Researcher: The target is Spore-associated protein A from Streptosporangiales.

Target sequence: MSLRTKIQAGLTCAVITAATVMTAANPAAATGGTCGSGYNFLKSYPLKSVFSSSIPGELSIYYNSSTGKNCAITRAKAAWDGKAQNIYVSLSDGGSPAALDPPAGSSKNYRYYAGPVYKYLKGKCVYAIGYLEYGGISYSAHAYEVHCG

Starting minibinder: DDDDELESLQKMLKKLKKEYGKLAKKAVKKYAPDVSDEKAKALVNYFNVEFNRDVEYFLEARPKSMTLKEIEKEIRKIGKKKLKKFIKKLKKLQ

Modelled complex:
């Protein structure tokens, strides 16, 4: 099964001091993955742990008003690209089935981002989980009963 | 029919998630009583994410023929394992 996301696009460029300093994507933001056209950003949720002050990634939620679908992506931040492990995203109406990545039964170890995942949620509240591991510590965000409508 | 079974599953999931959230909260009070209220909430959230992620994986992978009773039993097994691991982490916080 193919990896959806392997490499953070735009962050690995040849460096020239003035003209190319910003040729990479926004280095402070988590990058990688896309929901595709028609999806508008709603909110990002920082991936946190009680065992560390680091914030190595974010869960981002989007909505497409034309289709009534939400999209979710979990992304490592640039400093953790390739260092983060077991990146995961899920999206649901609070029940089953959730749209999730990697799929159940997968042995894939995502190192950059997970998703996009999609679910028709027009008129419903959104439930989503973003998750990753780094240095033996799990970091997560739980969007619970948000963006209702 | 299928819509009635889906609704019953969603009600059961809400019940079980609430039940294990309460058990996690009780575990924090018992095994890490000196943490701040803010840290206690963060610890319960940590447990909820760990539990919910494993439940989501189980539900996606489960056989179609599994009954609601069988599903509940498996989710309670997951909750028990996760709660046991969570308690071990709490004890290390002293």
């Amino acid at each position: 099964m193919s990896l959806r996301t392997k490499i953070q696009a735009g962050l690995t460029c040849a460096v020239i001091t003035a003209a190319t300093v910003m040729t990479a994507a926004n280095p402070a933001a988590a990058t990688g993955g896309t929901c595709g056209s028609g999806y508008n950003f709603l909110k990002s949720y920082p991936l946190k742990s009680v065992f560390s002050s680091s914030i190595p990634g974010e869960l981002s939620i989007y909505y497409n008003s034309s289709t009534g679908k939400n999209c979710a992506i979990t992304r490592a931040k640039a400093a953790w690209d390739g260092k983060a492990q077991n990146i995961y995203v899920s999206l649901s109406d609070g029940g089953s089935p959730a749209a999730l990545d990697p799929p159940a039964g997968s042995s894939k170890n995502y190192r950059y981002y997970a998703g996009p995942v999609y679910k028709y949620l027009k008129g419903k509240c959104v439930y989503a989980i973003g998750y990753l591991e780094y240095g033996g510590i799990s970091y997560s965000a739980h969007a619970y009963e948000v963006h209702c409508g | 029919d299928d819509d009635d079974e889906l609704e019953s599953l969603q009600k059961m999931l809400k019940k079980l998630k609430k039940e294990y959230g309460k058990l996690a909260k009780k575990a924090v009070k018992k095994y890490a009583p000196d943490v701040s209220d803010e840290k206690a909430k963060a610890l319960v959230n940590y447990f909820n994410v760990e539990f919910n992620r494993d439940v989501e994986y189980f539900l996606e992978a489960r056989p179609k023929s599994m009954t609601l009773k069988e599903i509940e039993k498996e989710i309670r097994k997951i909750g028990k394992k996760k709660l046991k691991k969570f308690i071990k982490k709490l004890k290390k916080l002293q």

Modeller: All structures and binding effects discussed here are computed, not measured.

Researcher: What does A61I do? The binder's Ala61, on helix 2, only grazes target Ala104.

Modeller: It comes out behind in the prediction, so the starting design remains the incumbent. No reliable pose emerges; perhaps a branched side chain fits poorly beside that loop.

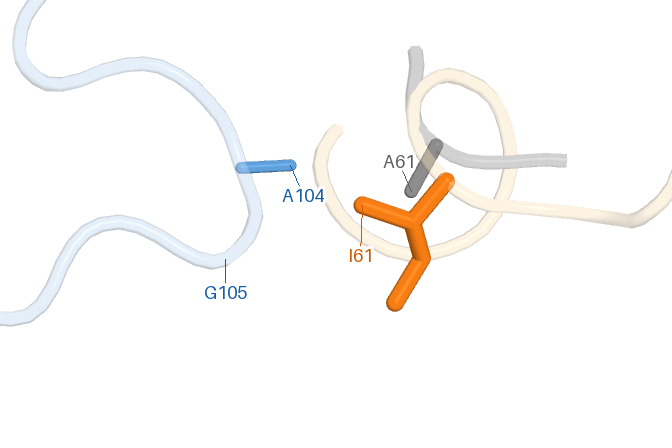
A61I near target Ala104 and Gly105, with the old side chain gray, the new one orange and target residues blue. The close-ups each come from a single predicted structure, whose polar contacts are dashed; only those that persist from model to model count as bonds in the text.

Researcher: And V49I+L59D? On helix 2, Val49 rests against target Ser140 and His142, while Leu59 brushes target Ser96.

Modeller: The modelled interaction gets stronger, making this the incumbent. Ile49 additionally reaches target Ala141, and Asp59 hydrogen-bonds to Ser96. Binder Tyr57 also gains target Pro103, and binder Glu60 bonds to the target's Ala104 backbone. Fuller packing and a polar partner for serine could both help, but their contributions cannot be separated.

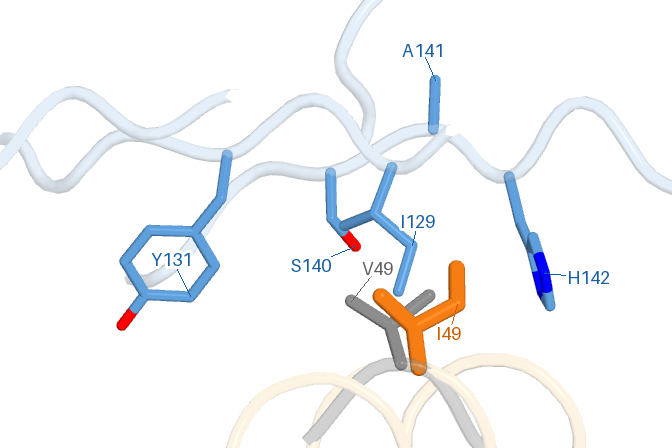
V49I among target Ile129, Tyr131, Ser140, Ala141 and His142.

Researcher: What about R53K+E60F? Arg53 lies against target Tyr88 and Tyr131; Glu60 touches target Leu100 and bonds to the Ala104 backbone.

Modeller: The pair is predicted to be strongly deleterious, with no dependable pose. Lysine lacks arginine's flat guanidinium group, which suits aromatic rings, and phenylalanine adds bulk without hydrogen bonding. Either might be responsible.

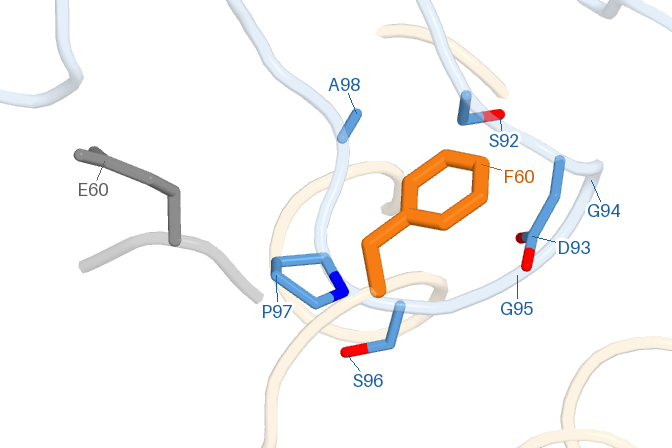
E60F laid onto the incumbent's pose, with the target stretch from Ser92 to Ala98.

Researcher: How does Y57I fare? Tyr57, on helix 2, contacts target Tyr88, Leu100, Pro103 and Ala104.

Modeller: It is predicted to bind much more tightly and becomes the incumbent. Ile57 keeps only Tyr88 and Ala104, while binder Tyr46 gains target Val50. A compact hydrophobic group may let the helix settle better, even though it touches less.

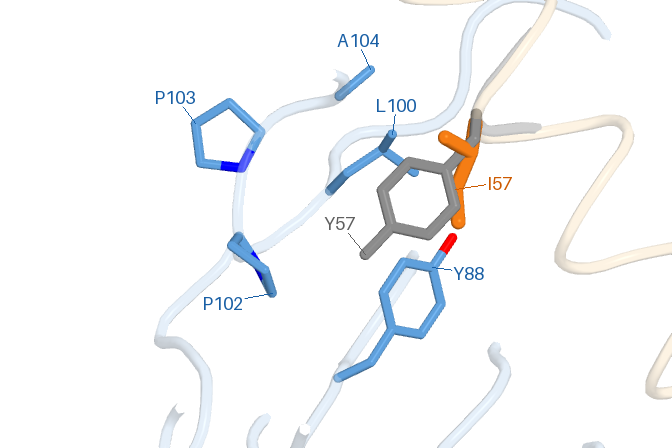
Y57I with target Tyr88, Leu100, Pro102, Pro103 and Ala104.

Researcher: Does K89L matter? Lys89, on helix 3, leans on target Phe51.

Modeller: The modelled interaction gets much weaker. Leu89 still touches Phe51, and binder Leu93 joins it, so the contacts don't explain the loss. Lysine's reach or charge may matter.

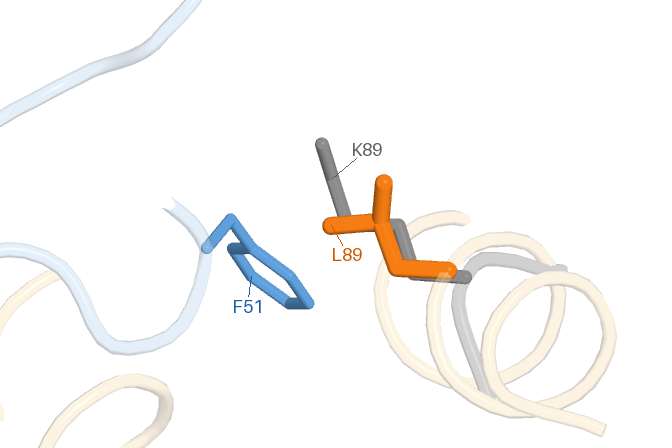
K89L beside target Phe51.

Researcher: Consider E56I+E60D. Glu56 hydrogen-bonds to target Tyr88 and Ser90 and touches Ala98; Glu60 meets target Leu100 and Ala104.

Modeller: That design is far inferior by the score and has no trustworthy pose. Isoleucine cannot accept hydrogen bonds from those hydroxyls, a plausible cause, although shortening residue 60 could also contribute.

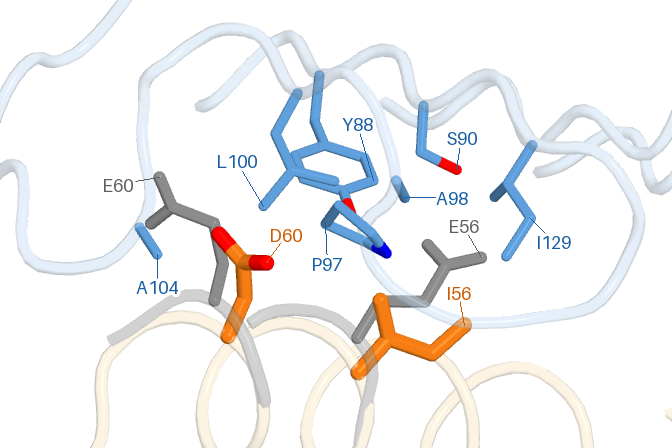
E56I and E60D with target Tyr88, Ser90, Ala98, Leu100 and Ala104.

Researcher: What happens with E50D? Glu50, on helix 2, hydrogen-bonds to target Ser138.

Modeller: Predicted binding is weaker. Asp50 holds no lasting contact with the target. The charge is unchanged, so being one methylene shorter probably leaves it out of reach.

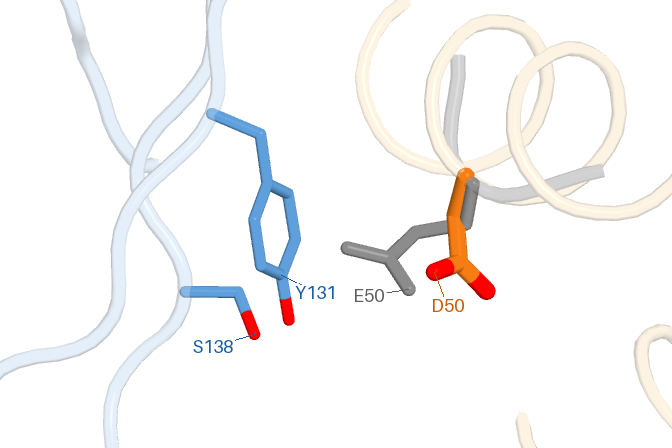
E50D near target Tyr131 and Ser138.

Researcher: And A42M, where helix 2's Ala42 sits against target Val50?

Modeller: It falls far behind in the prediction. Met42 touches the same valine and gains no new partner, suggesting that this spot suits a small side chain.

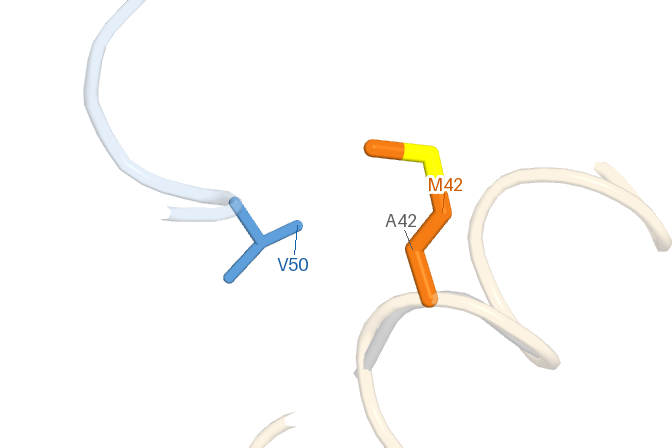
A42M beside target Val50.

Researcher: How about A61Y, replacing the alanine that skims target Ala104?

Modeller: It is inferior by the score. Tyr61 lies against target Ala104 and Gly105, yet the added contact brings no benefit. As with isoleucine, bulk seems unwelcome here.

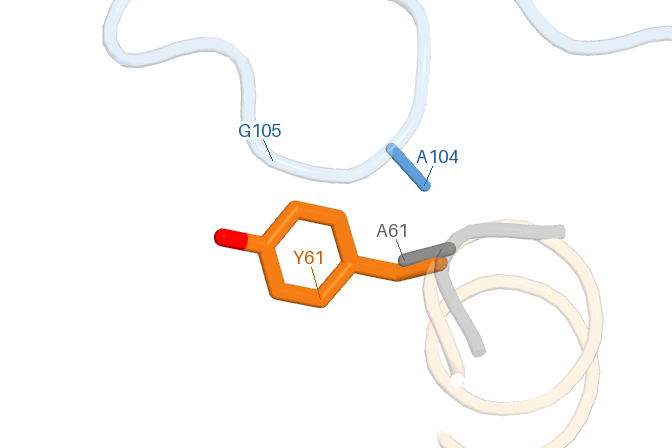
A61Y with target Ala104 and Gly105.

Researcher: Take E50L+R53L. Glu50 bonds to target Ser138, and Arg53 contacts target Tyr88 and Tyr131.

Modeller: The design is predicted to bind far more weakly, and its placement is uncertain. Leucines offer neither the hydrogen bond nor arginine's long, charged contact with the rings; either loss could matter.

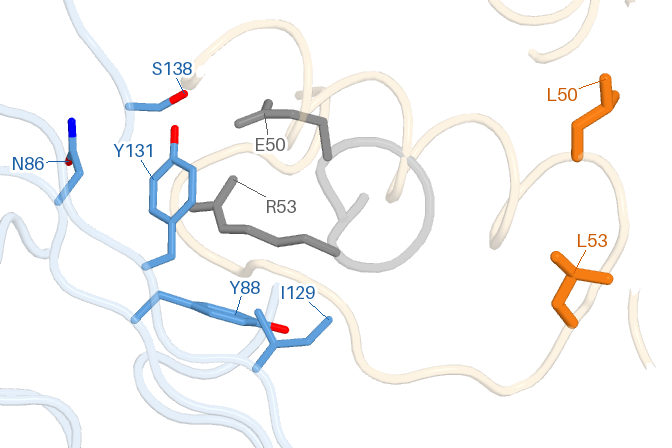
E50L and R53L laid onto the incumbent's pose, with target Asn86, Tyr88, Ile129, Tyr131 and Ser138.

Researcher: What does E60K do alone? Glu60 touches target Leu100 and Ala104, bonding to the latter's backbone.

Modeller: It is predicted to be highly deleterious. Lys60 meets Ala104 and Gly105 instead, without that bond, and binder Ile57 loses Ala104. Binder Tyr46 and Leu93 do gain target Ser138 and Phe51, respectively. A long, positive side chain may sit badly against this loop.

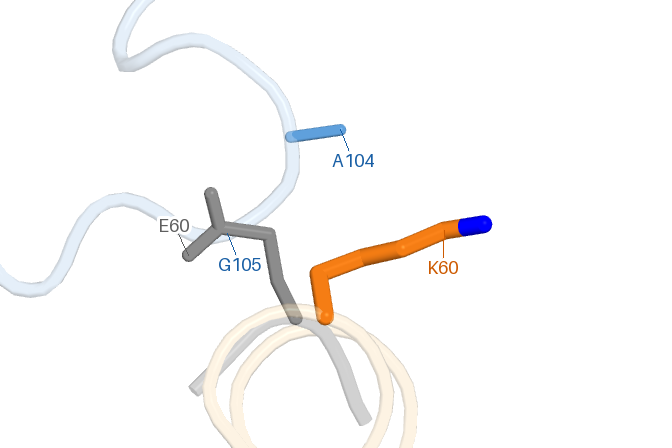
E60K near target Ala104 and Gly105, with the old binder laid onto the new pose.

Researcher: And R53F+I57R? Arg53 rests on target Tyr88 and Tyr131, and Ile57 on target Tyr88 and Ala104.

Modeller: This comes out well behind in the prediction. The pose shifts: Phe53 keeps both tyrosines and adds target Asn86, but Arg57 only skims Asn86 and target residues 106 to 108. Binder Glu56 loses its bond to Tyr88. The pair may unseat the helix, though neither mutation is isolated.

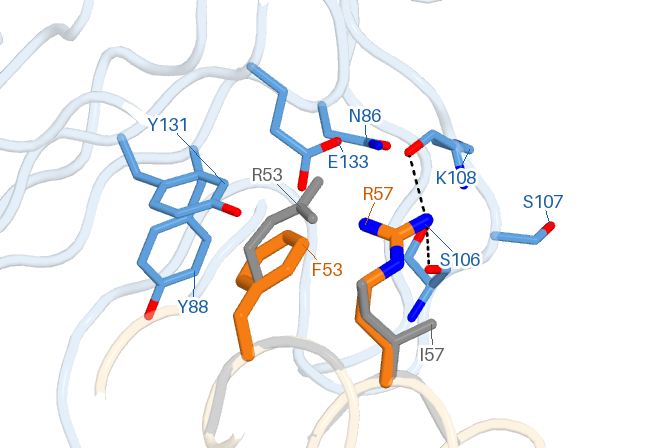
R53F and I57R with target Asn86, Tyr88, Ser106, Ser107, Lys108 and Tyr131, the old binder laid onto the new pose.

Researcher: What about E50L by itself, replacing the glutamate bonded to target Ser138?

Modeller: The modelled interaction weakens sharply, and no convincing pose remains. This mutation is damaging even without R53L, presumably because leucine cannot hydrogen-bond to the serine.

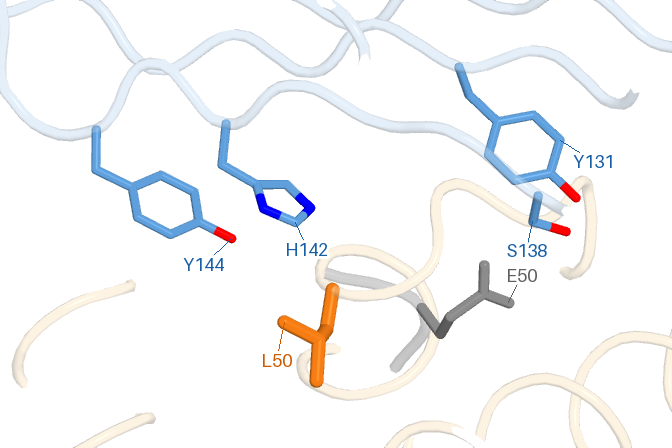
E50L with target Tyr131, Ser138, His142 and Tyr144.

Researcher: How does E50Q+A61R go? Glu50 bonds to target Ser138, while Ala61 lightly touches target Ala104.

Modeller: By the score it is greatly inferior, with no settled pose. Glutamine keeps the length but drops the charge, and arginine enlarges position 61. Both positions have been sensitive, so blame is unclear.

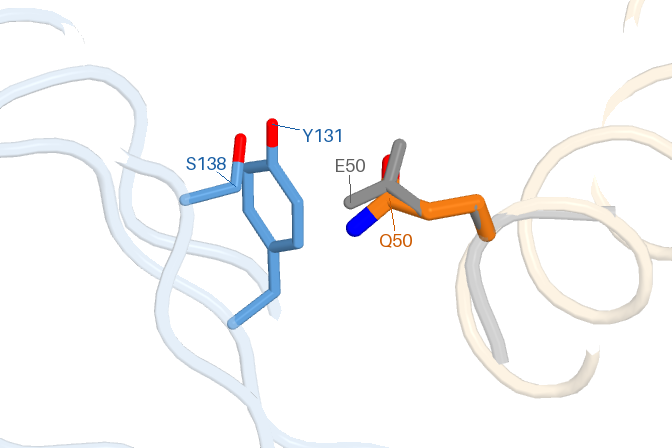
E50Q near target Tyr131 and Ser138.

Researcher: And K39L? Lys39, on helix 2, lies against target Val50.

Modeller: It is predicted to bind more weakly. Leu39 has no persistent target contact. Lysine's long hydrocarbon stem probably reaches a valine that leucine cannot.

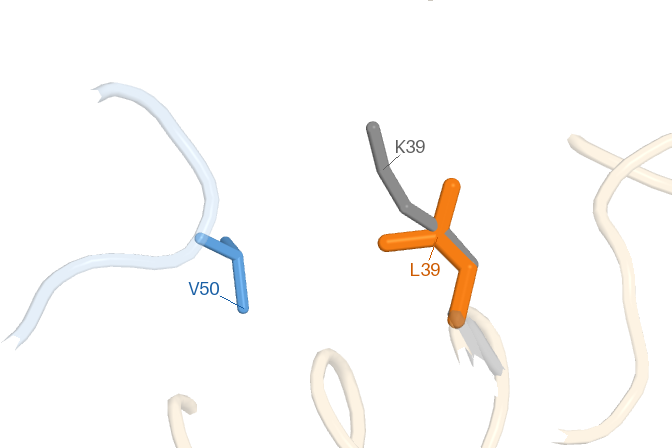
K39L near target Val50.

Researcher: What of E50R, at the position that bonds to target Ser138?

Modeller: The prediction puts it far behind, without a reliable pose. Arginine can hydrogen-bond, but is longer and oppositely charged. The site appears to need both glutamate's reach and its carboxylate.

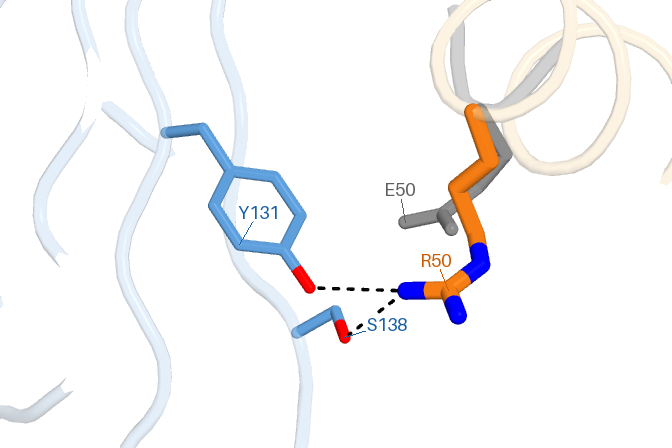
E50R with target Tyr131 and Ser138.

Researcher: And N52Q+E60A? Asn52, on helix 2, just grazes target Ile129; Glu60 contacts target Leu100 and bonds to the Ala104 backbone.

Modeller: The pair is predicted to be beneficial and becomes the incumbent. Gln52 settles against Ile129, Ala60 keeps only Leu100, and binder Leu93 gains target Phe51. Binder Ile49 and Ile57 lose target Ser140 and Ala104, respectively. Glutamine's reach or alanine's compactness may help. Glu60's bond looks dispensable, at least alongside Gln52.

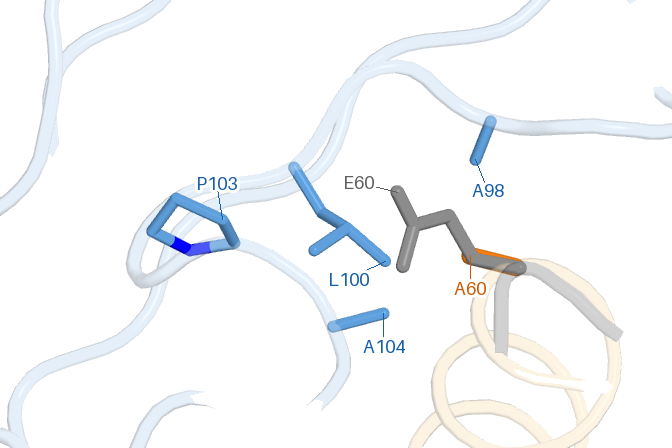
E60A with target Ala98, Leu100, Pro103 and Ala104.

Researcher: Which design is best overall?

Modeller: This one, carrying V49I+N52Q+Y57I+L59D+E60A. It is far ahead of the start in the prediction, with a confidently modelled interface.

Final sequence: DDDDELESLQKMLKKLKKEYGKLAKKAVKKYAPDVSDEKAKALVNYFNIEFQRDVEIFDAARPKSMTLKEIEKEIRKIGKKKLKKFIKKLKKLQ

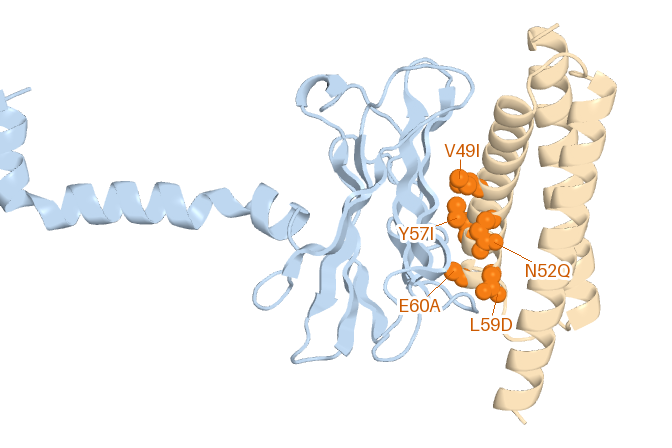
The final complex, target pale blue and binder pale orange, with side chains that differ from the start as orange spheres.

Researcher: So what does this target want from a binder?

Modeller: The predictions favor helix 2 lying across the target's strands, held by well-placed polar groups. Binder Glu50 bonds to target Ser138, Glu56 to Tyr88 and Ser90, and Asp59 to Ser96, while Arg53 lies against Tyr88 and Tyr131. Glu50 has the firmest evidence, since the others change only in pairs.

For packing, they favor compact, hydrophobic Ile57 against target Tyr88. Paired mutations also support binder Ile49 at target His142, Gln52 at Ile129 and Ala60 at Leu100. The target's Val50 and Phe51 loop is covered by binder Leu43, Tyr46 and Leu93, together with a small Ala42 and long lysines at 39 and 89.

They disfavor replacing Glu50, adding bulk at 42 or 61, putting lysine at 60, and trading Lys39 or Lys89 for leucine. Extra contact or hydrophobicity alone does not ensure tighter predicted binding.